# Mutating a minibinder against MftB

The target is the mycofactocin biosynthesis chaperone MftB from Pedobacter, or possibly one domain of it.

Target sequence: MSLYPIAVVYEDVTYHFQVSEYPHYDELRCKFNVYYCGELVATFTPGKDHILHLCKKYGNVKDQLLDLVAEQIEKLYRYGFFLQ

Starting binder, 93 residues: SLEAELRRQFEALRAAMREGDPGFDVSPLQAAVRRALAPYPRHLRFALEFLDDLALGRFPSEEAERREFEAFSEFMDVALEMVAEYEERERRR

The predicted pose of the binder on its target:
């Protein structure tokens, strides 16, 4: 499992997250783990609509920040999550 | 209804894609998407980005266009159900 950085800007502050993904997606697992300052704060999985849905939230990171992270991951998967 | 108009405009796009109509105008579908998906910002972004790319020919290949249209079609199946459910809920208030 490899980690890659995601940076988002919220209210003029840049936040840095790290994201890991399982290489073999299946519907029994959440595809993406999101880390902030080394701590797991959320997990996401893609739906049939190609939109990431929150599986579980582990911290108090604002939902709006998590939405921005999800959006950045979605942009990396331009051709959909199931065809890579 | 918003769902009915969105469905009609999407079906028009599907027909145009099947027939290879290079002059198909996506503006009515863009408008239907903006009206119907206003409550769902991330769905709205996904739909409008695809429609912009289609209108401007921003795909690296015909294969990439086909694959993105397949993803858009799967998205629309879910989006139409979401809009129908939202309208039903609003009707019962």
């Amino acid at each position: 499992m490899s980690l890659y950085p995601i940076a988002v800007v919220y209210e003029d502050v840049t936040y840095h997250f790290q994201v890991s993904e399982y290489p073999h997606y299946d519907e029994l697992r959440c595809k993406f783990n999101v880390y902030y300052c080394g701590e797991l704060v959320a997990t996401f999985t893609p739906g049939k609509d190609h939109i990431l849905h929150l599986c579980k939230k582990y911290g108090n990171v604002k939902d709006q920040l998590l939405d921005l992270v999800a959006e950045q991951i979605e942009k990396l998967y331009r051709y959909g999550f199931f065809l890579q | 209804s918003l769902e009915a108009e969105l469905r009609r405009q999407f079906e028009a796009l599907r027909a145009a894609m099947r027939e290879g109509d290079p002059g198909f105008d996506v503006s009515p579908l863009q408008a239907a998407v903006r009206r119907a998906l206003a409550p769902y910002p991330r769905h709205l972004r996904f739909a409008l980005e695809f429609l912009d790319d289609l209108a401007l020919g921003r795909f690296p290949s015909e294969e990439a266009e086909r694959r993105e249209f397949e993803a858009f079609s799967e998205f629309m199946d879910v989006a139409l159900e979401m809009v129908a459910e939202y309208e039903e809920r609003e009707r019962r208030r």

The target's site spans a loop and strand from Lys48 to Leu52, a largely acidic helical face bearing Asp67, Glu71, Glu74 and Lys75, and a loop carrying Arg78, Tyr79 and Leu83. The binder faces it with helices 3 and 4.

All structures and binding outcomes here are computer predictions, not measurements. Each step applies mutations to the best binder so far, called the running best.

## Arg42→Lys + Asp53→Ser + Glu74→Leu

Problem: What would you expect these mutations to do to binding?

Solution: Probably weaken it greatly. Binder Arg42, on helix 3, starts with salt bridges to target Asp67 and Glu74 and a hydrogen bond to the target's Leu52 backbone. Binder Asp53 pairs with target Arg78, and binder Glu74 hydrogen-bonds to target His50. The variant has no reliable placement, perhaps because all three polar attachments change together.

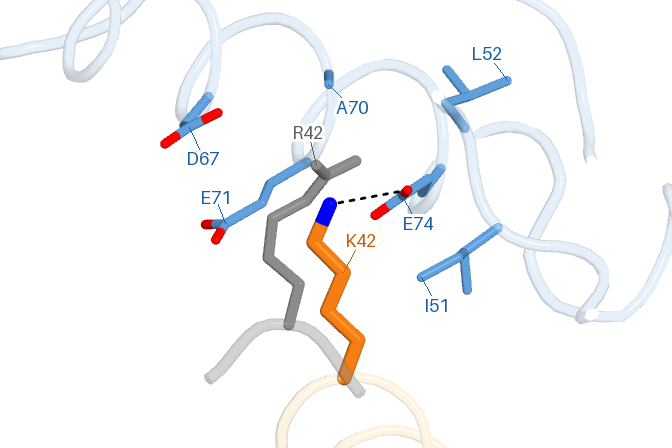
Arg42→Lys near target Leu52, Asp67 and Glu74, with the old side chain gray, the new one orange and target residues blue. The close-ups each come from a single predicted structure, whose polar contacts are dashed; the description keeps to bonds found in a majority of the models.

## Glu49→Met + Glu68→Ala + Asp77→Glu

Problem: Is this variant a weaker or stronger partner for the target?

Solution: Stronger, by prediction, and it becomes the running best. On helix 3, Met49 lies against target Arg78, where glutamate has no lasting contact. On helix 4, Ala68 gives up a salt bridge to that arginine but still touches target Tyr79, now joined by binder Phe59. Position 77 stays unengaged. Nonpolar packing may outweigh the lost charge pair.

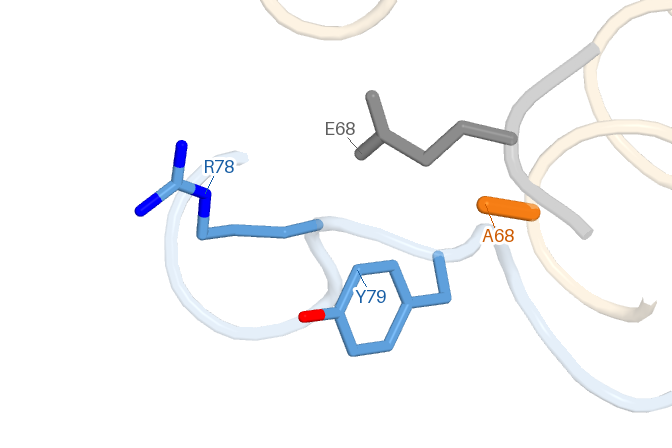
Glu68→Ala beside target Arg78 and Tyr79.

## His43→Asn + Met49→Asp + Glu74→Tyr

Problem: Could you say whether this combination is favourable for binding?

Solution: No, it is predicted to be highly unfavourable. It replaces binder His43, which hydrogen-bonds to target Asp49 and rests on target Ile51, along with side chains meeting target Arg78 and His50. No dependable complex emerges, so the blame cannot be divided.

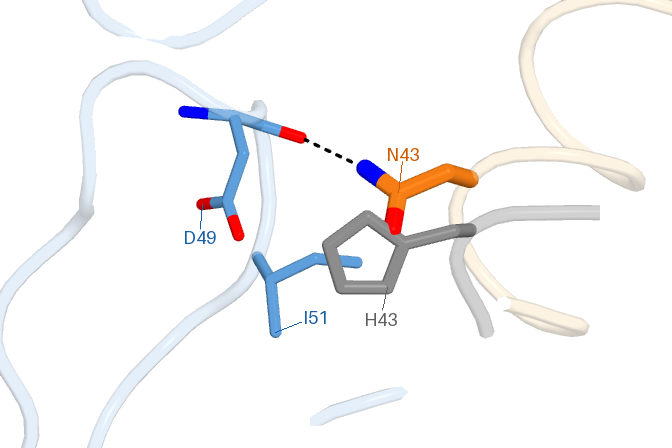
His43→Asn beside target Asp49 and Ile51.

## Leu2→Ala + Ala15→Arg

Problem: True or false: this pair weakens binding.

Solution: False; predicted binding barely shifts, and the pair is not kept. Both positions lie on helix 1, without a lasting target contact before or after.

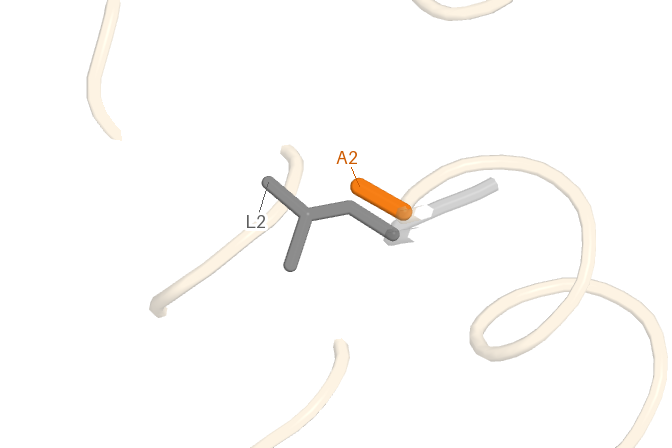
Leu2→Ala, with no target residue near enough to draw.

## Ala12→Leu + Val33→Ala + Glu74→Asn

Problem: Would this variant bind more weakly than the running best, or more strongly?

Solution: More strongly, the prediction says, and all three mutations carry forward. Binder position 74 trades its hydrogen bond to target His50 for packing against target Lys48. Binder Phe46, Met49 and Phe50 gather on target Tyr79 as binder Ala64 leaves it. Positions 12 and 33, on helices 1 and 2, make no steady contact, but might adjust how the helices fit together.

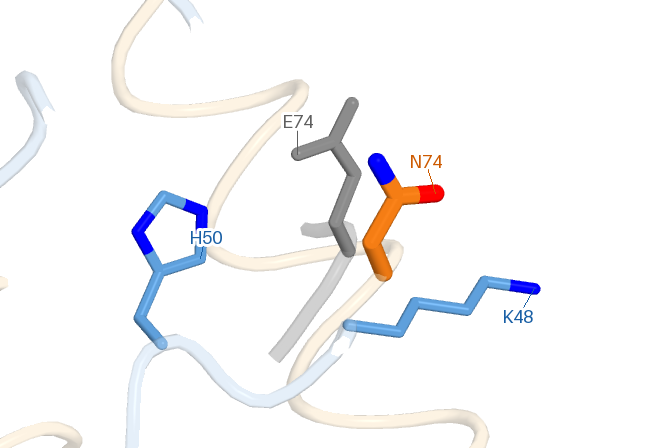
Glu74→Asn beside target Lys48 and His50.

## Arg42→Met + Phe50→Tyr + Val78→Ala

Problem: What, if anything, should this step do to binding strength?

Solution: It is expected to weaken it sharply. Methionine cannot reproduce arginine's salt bridges to target Asp67 and Glu74. Tyrosine adds a hydroxyl to a ring touching target Tyr79, and alanine offers target Lys48 and Asp49 less surface than valine. Any of these could matter, as the variant's placement is uncertain.

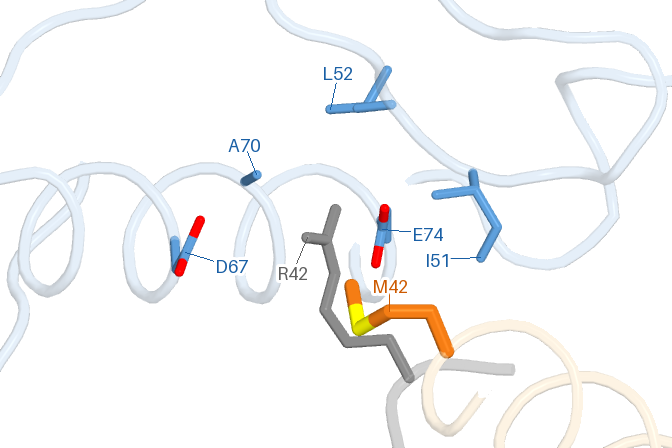
Arg42→Met near target Ile51, Asp67 and Glu74.

## Phe46→Ile + Asp53→Trp + Ala71→Gln

Problem: Do these mutations make a weaker or stronger partner?

Solution: Much weaker, as modelled, with no trustworthy bound arrangement. In the running best, Phe46 touches target His50 and Tyr79, Asp53 bonds with target Arg78 and Tyr79, and Ala71 sits against target His50. Removing a ring and a charge while adding bulk plausibly spoils this fit.

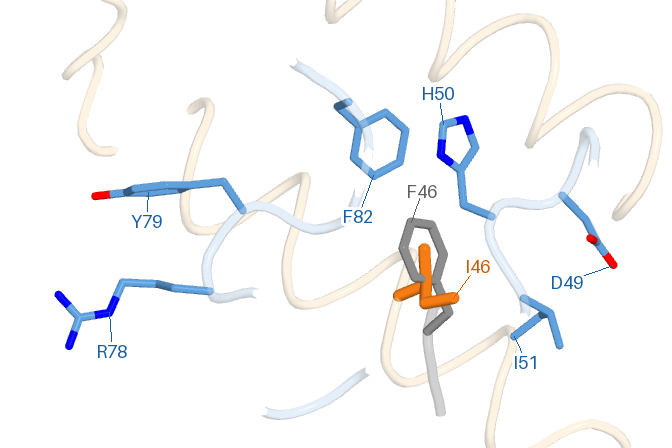
Phe46→Ile near target His50, Ile51 and Tyr79.

## Phe46→Ile + Asp53→Gln + Ala68→Asp

Problem: Is this a favourable change for binding?

Solution: No, the prediction is strongly unfavourable. Ile46 meets target Phe81 instead of His50 and Tyr79. Neutral Gln53 loses the salt bridge to target Arg78, though it and Asp68 still touch target Tyr79. Binder Arg42 also loses its bonds to target Leu52 and Asp67, suggesting that the disturbance spreads along helix 3.

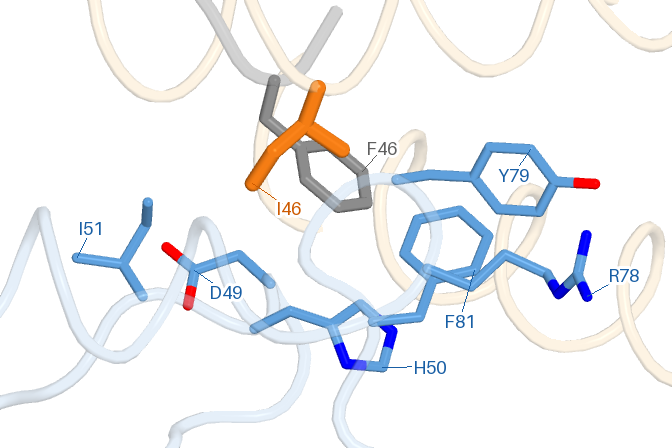
Phe46→Ile near target His50, Tyr79 and Phe81.

## Met49→Leu + Phe50→Met + Phe59→Ile

Problem: True or false: these mutations make a weaker binder.

Solution: True, far weaker by prediction. All three original side chains lean on target Tyr79. Afterwards Leu49 and Met50 contact only target Arg78, and Ile59, in the binder's loop, just grazes the tyrosine. Since the replacements are all nonpolar, shape seems to matter as well as hydrophobicity.

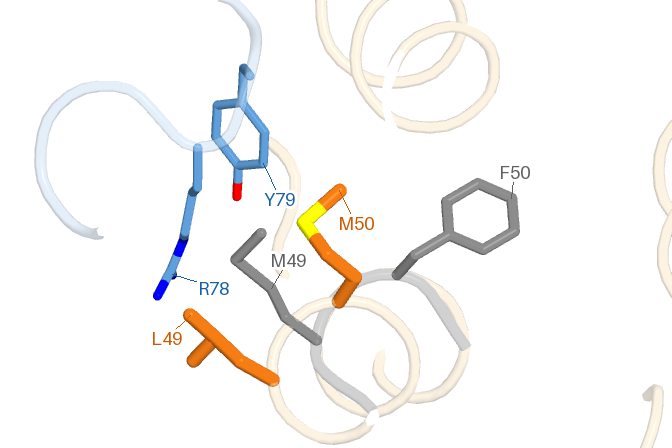
Met49→Leu + Phe50→Met beside target Arg78 and Tyr79.

## Arg45→Glu + Glu77→Asp

Problem: Would this variant bind less or more tightly than the running best?

Solution: Less tightly, according to the prediction. Binder Arg45 forms a salt bridge with target Glu71 and lies along target Lys75, whereas Glu45 merely brushes that lysine. Either acid at position 77 pairs with target Lys48, so charge reversal beside the target's acidic helix is the likelier cause.

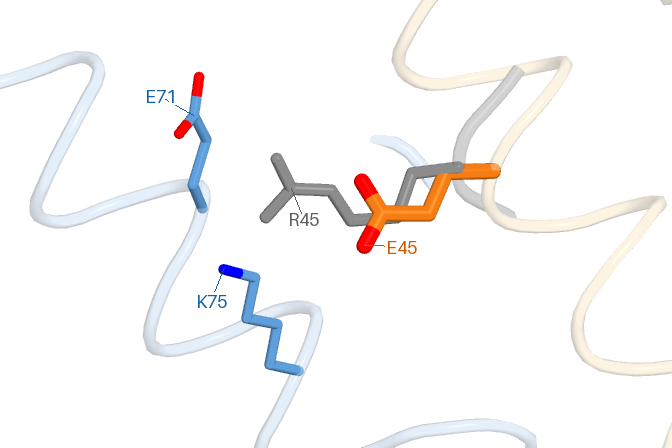
Arg45→Glu beside target Glu71 and Lys75.

## Phe46→Tyr + Arg67→Phe

Problem: How would you expect binding to respond to this pair?

Solution: It is predicted to weaken. Binder position 46 still touches target His50 and Tyr79, and binder position 67 still touches target Leu83. Binder Arg58 comes near the similarly charged target Arg78, but otherwise the contacts explain little.

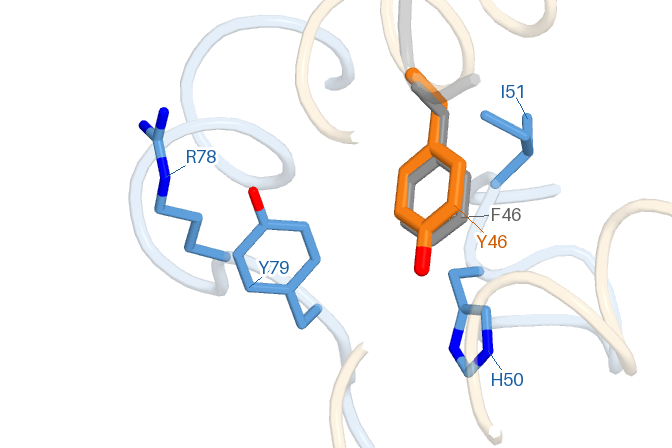
Phe46→Tyr near target His50, Ile51 and Tyr79.

## Arg42→Ile + His43→Val + Arg45→Ala

Problem: Is this variant a weaker or stronger partner?

Solution: Far weaker in the computation, which finds no convincing placement. The original helix 3 residues bond with target Asp49, Asp67, Glu71 and Glu74. Nonpolar replacements would presumably leave those acids without partners.

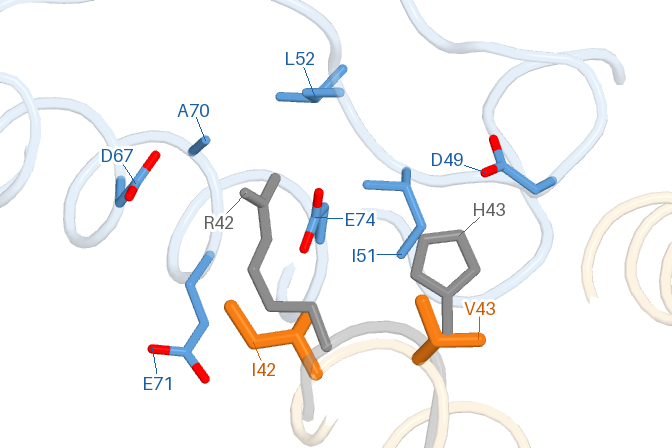
Arg42→Ile + His43→Val, laid onto the earlier design's pose, near target Asp49, Ile51 and Asp67.

## Met17→Leu + His43→Arg + Met49→Glu

Problem: Could you say whether this step favours binding?

Solution: No, predicted binding falls steeply. Arg43 gains a salt bridge to target Asp49, and Glu49 gains one to target Arg78. However, methionine's packing on target Arg78 and Tyr79 disappears, and binder Arg42 leaves target Ile51. Position 17 stays off the interface. New charge pairs apparently fail to repay the lost packing.

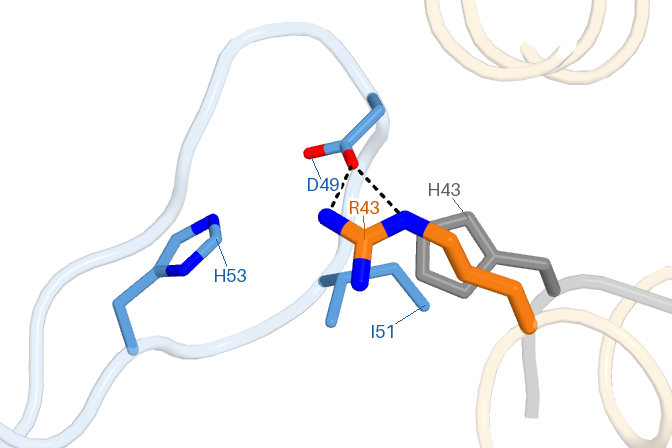
His43→Arg near target Asp49, Ile51 and His53.

## Phe46→Tyr + Arg67→Glu + Ala71→Asp

Problem: True or false: this combination weakens binding.

Solution: True, and the predicted loss is large. Binder Glu67 keeps touching target Leu83, but Asp71 loses alanine's contact with target His50, and binder positions 46, 49 and 50 stop packing against target Tyr79. A charged group may fit poorly in the space alanine occupies.

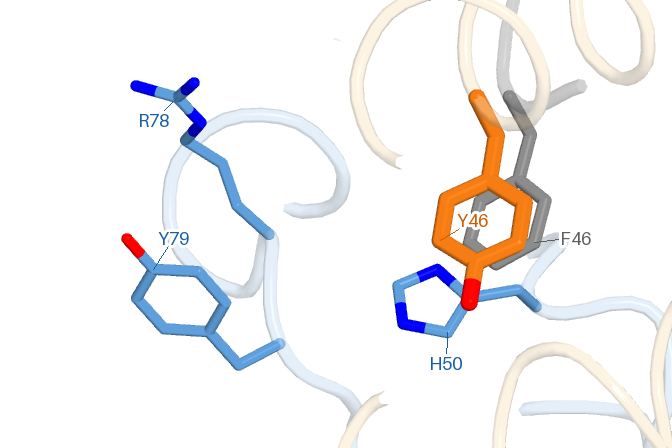
Phe46→Tyr near target His50, Arg78 and Tyr79.

## Arg42→Gln + His43→Ser + Phe46→Tyr

Problem: Would binding be weaker than in the running best, or stronger?

Solution: Much weaker, by prediction, with no credible complex to inspect. Glutamine lacks arginine's charge for target Asp67 and Glu74, serine offers target Asp49 and Ile51 less reach than histidine, and tyrosine adds a hydroxyl near target His50. Each may contribute.

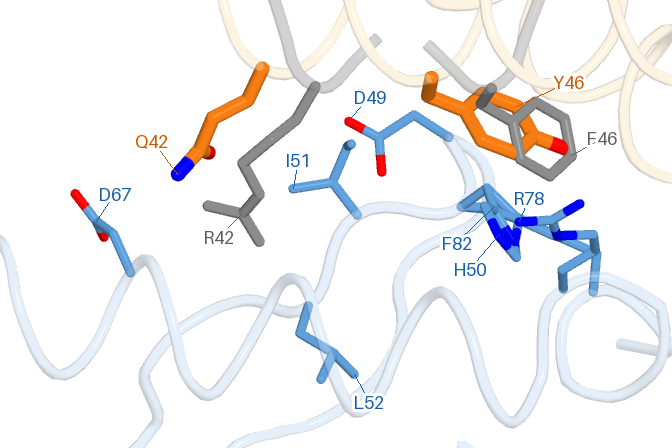
Arg42→Gln + Phe46→Tyr near target His50, Leu52 and Asp67.

## Pro60→Ala + Tyr86→Arg

Problem: What would you expect these mutations to do to binding?

Solution: They are predicted to strengthen it greatly, and the variant becomes the running best. Neither loop position 60 nor helix 4 position 86 holds a target contact before or after, and binder Arg45 even loses its packing on target Glu71. The contacts do not explain the gain, although replacing a rigid proline might let the loop settle differently.

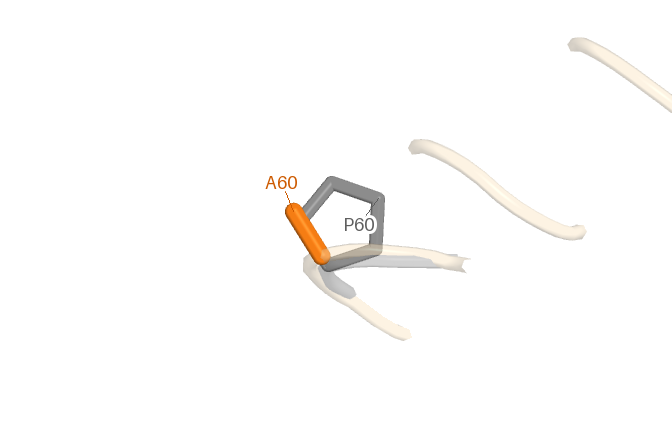
Pro60→Ala, with no target residue near enough to draw.

## Arg42→Glu + Glu77→Arg + Val78→Lys

Problem: Does this step give a weaker or stronger partner?

Solution: A far weaker one, as computed, with no reliable placement. Glu42 would face target Asp67 and Glu74, the acids that arginine pairs with. Arg77 and Lys78 would replace a salt bridge and a packing contact to target Lys48 with positive charges. Repulsion at both patches is a reasonable inference.

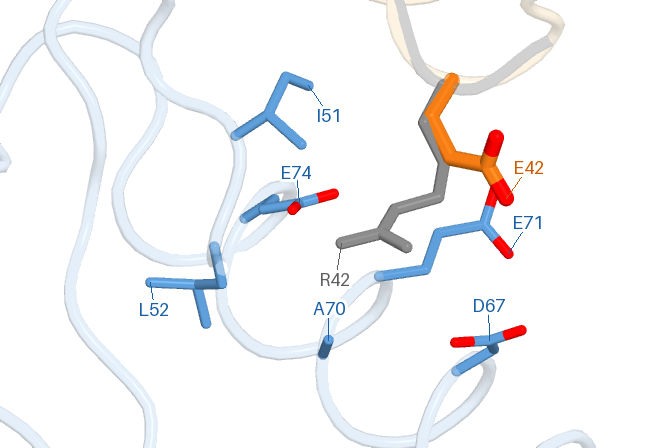
Arg42→Glu, laid onto the earlier design's pose, near target Asp67, Glu71 and Glu74.

## Arg42→Pro + Glu77→Met

Problem: Is this pair favourable for binding?

Solution: No, it is modelled as unfavourable. Pro42 keeps contact with target Ile51 but none of arginine's polar bonds, and Met77 lets go of target Lys48. Binder Arg45 regains a salt bridge to target Glu71, which may help explain why this loss is milder than in the other steps replacing Arg42.

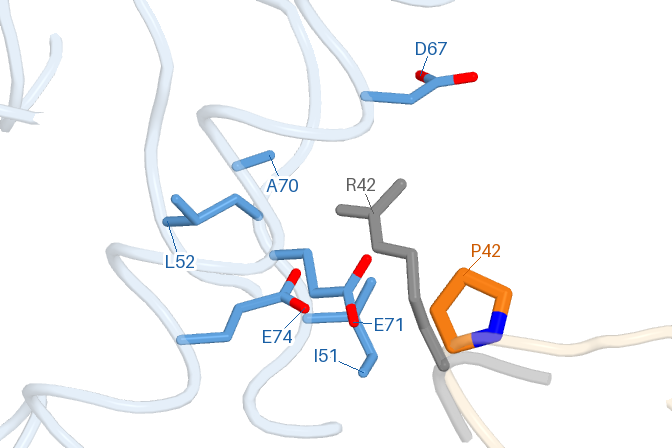
Arg42→Pro near target Ile51, Asp67 and Glu74.

## Phe46→Gln + Met49→Thr + Phe75→Ala

Problem: True or false: these mutations make a weaker binder.

Solution: True, predicted binding drops a long way. Gln46 hydrogen-bonds to the target's His50 backbone, Thr49 still touches target Arg78, and Ala75 still touches target Asp49. Yet binder positions 46, 49, 50 and 71 all lose target Tyr79, which seems to cost more than new salt bridges from binder Arg45 return.

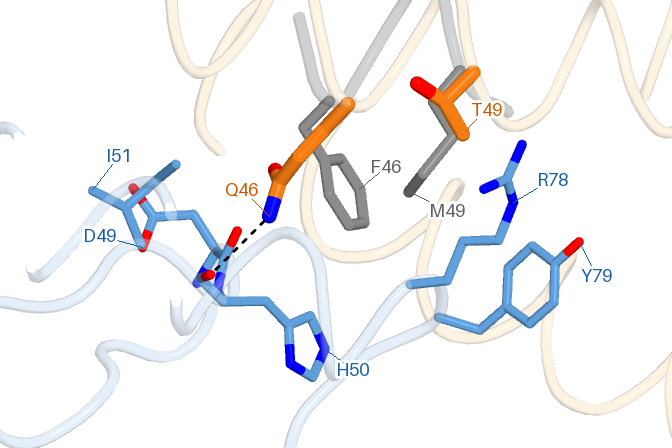
Phe46→Gln + Met49→Thr near target His50, Arg78 and Tyr79.

## What this target wants from a binder

The overall best carries Ala12→Leu + Val33→Ala + Glu49→Met + Pro60→Ala + Glu68→Ala + Glu74→Asn + Asp77→Glu + Tyr86→Arg. It has a confidently modelled interface and is predicted to bind far better than the start.

Final sequence: SLEAELRRQFELLRAAMREGDPGFDVSPLQAAARRALAPYPRHLRFALMFLDDLALGRFASEEAERRAFEAFSNFMEVALEMVAEREERERRR

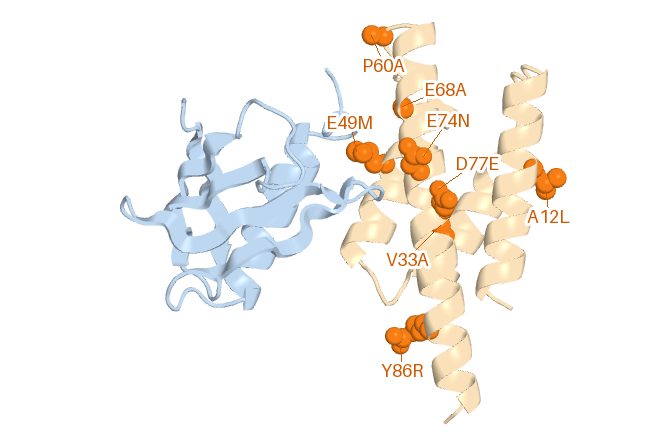
The final complex, with the target pale blue, the binder pale orange and side chains that differ from the start as orange spheres.

The predictions favour arginine at binder position 42, reaching target Asp67, Glu74 and the Leu52 backbone, with histidine at 43 against target Asp49 and Ile51. They also favour surrounding target Tyr79 with binder Phe46, Met49, Phe50 and Phe59 and the small Ala68 and Ala71, while binder Asp53 pairs with target Arg78. On helix 4, Asn74, Phe75, Glu77 and Val78 cover the target's Lys48 and Asp49, the glutamate supplying a salt bridge.

Because mutations always come in groups here, preferences at single positions remain inferences. The predictions argue against acids at binder positions 42, 45, 49 and 71, positive charges facing target Lys48, and replacing binder Phe46, even with tyrosine. They also disfavour giving up the packing around target Tyr79 in exchange for extra salt bridges.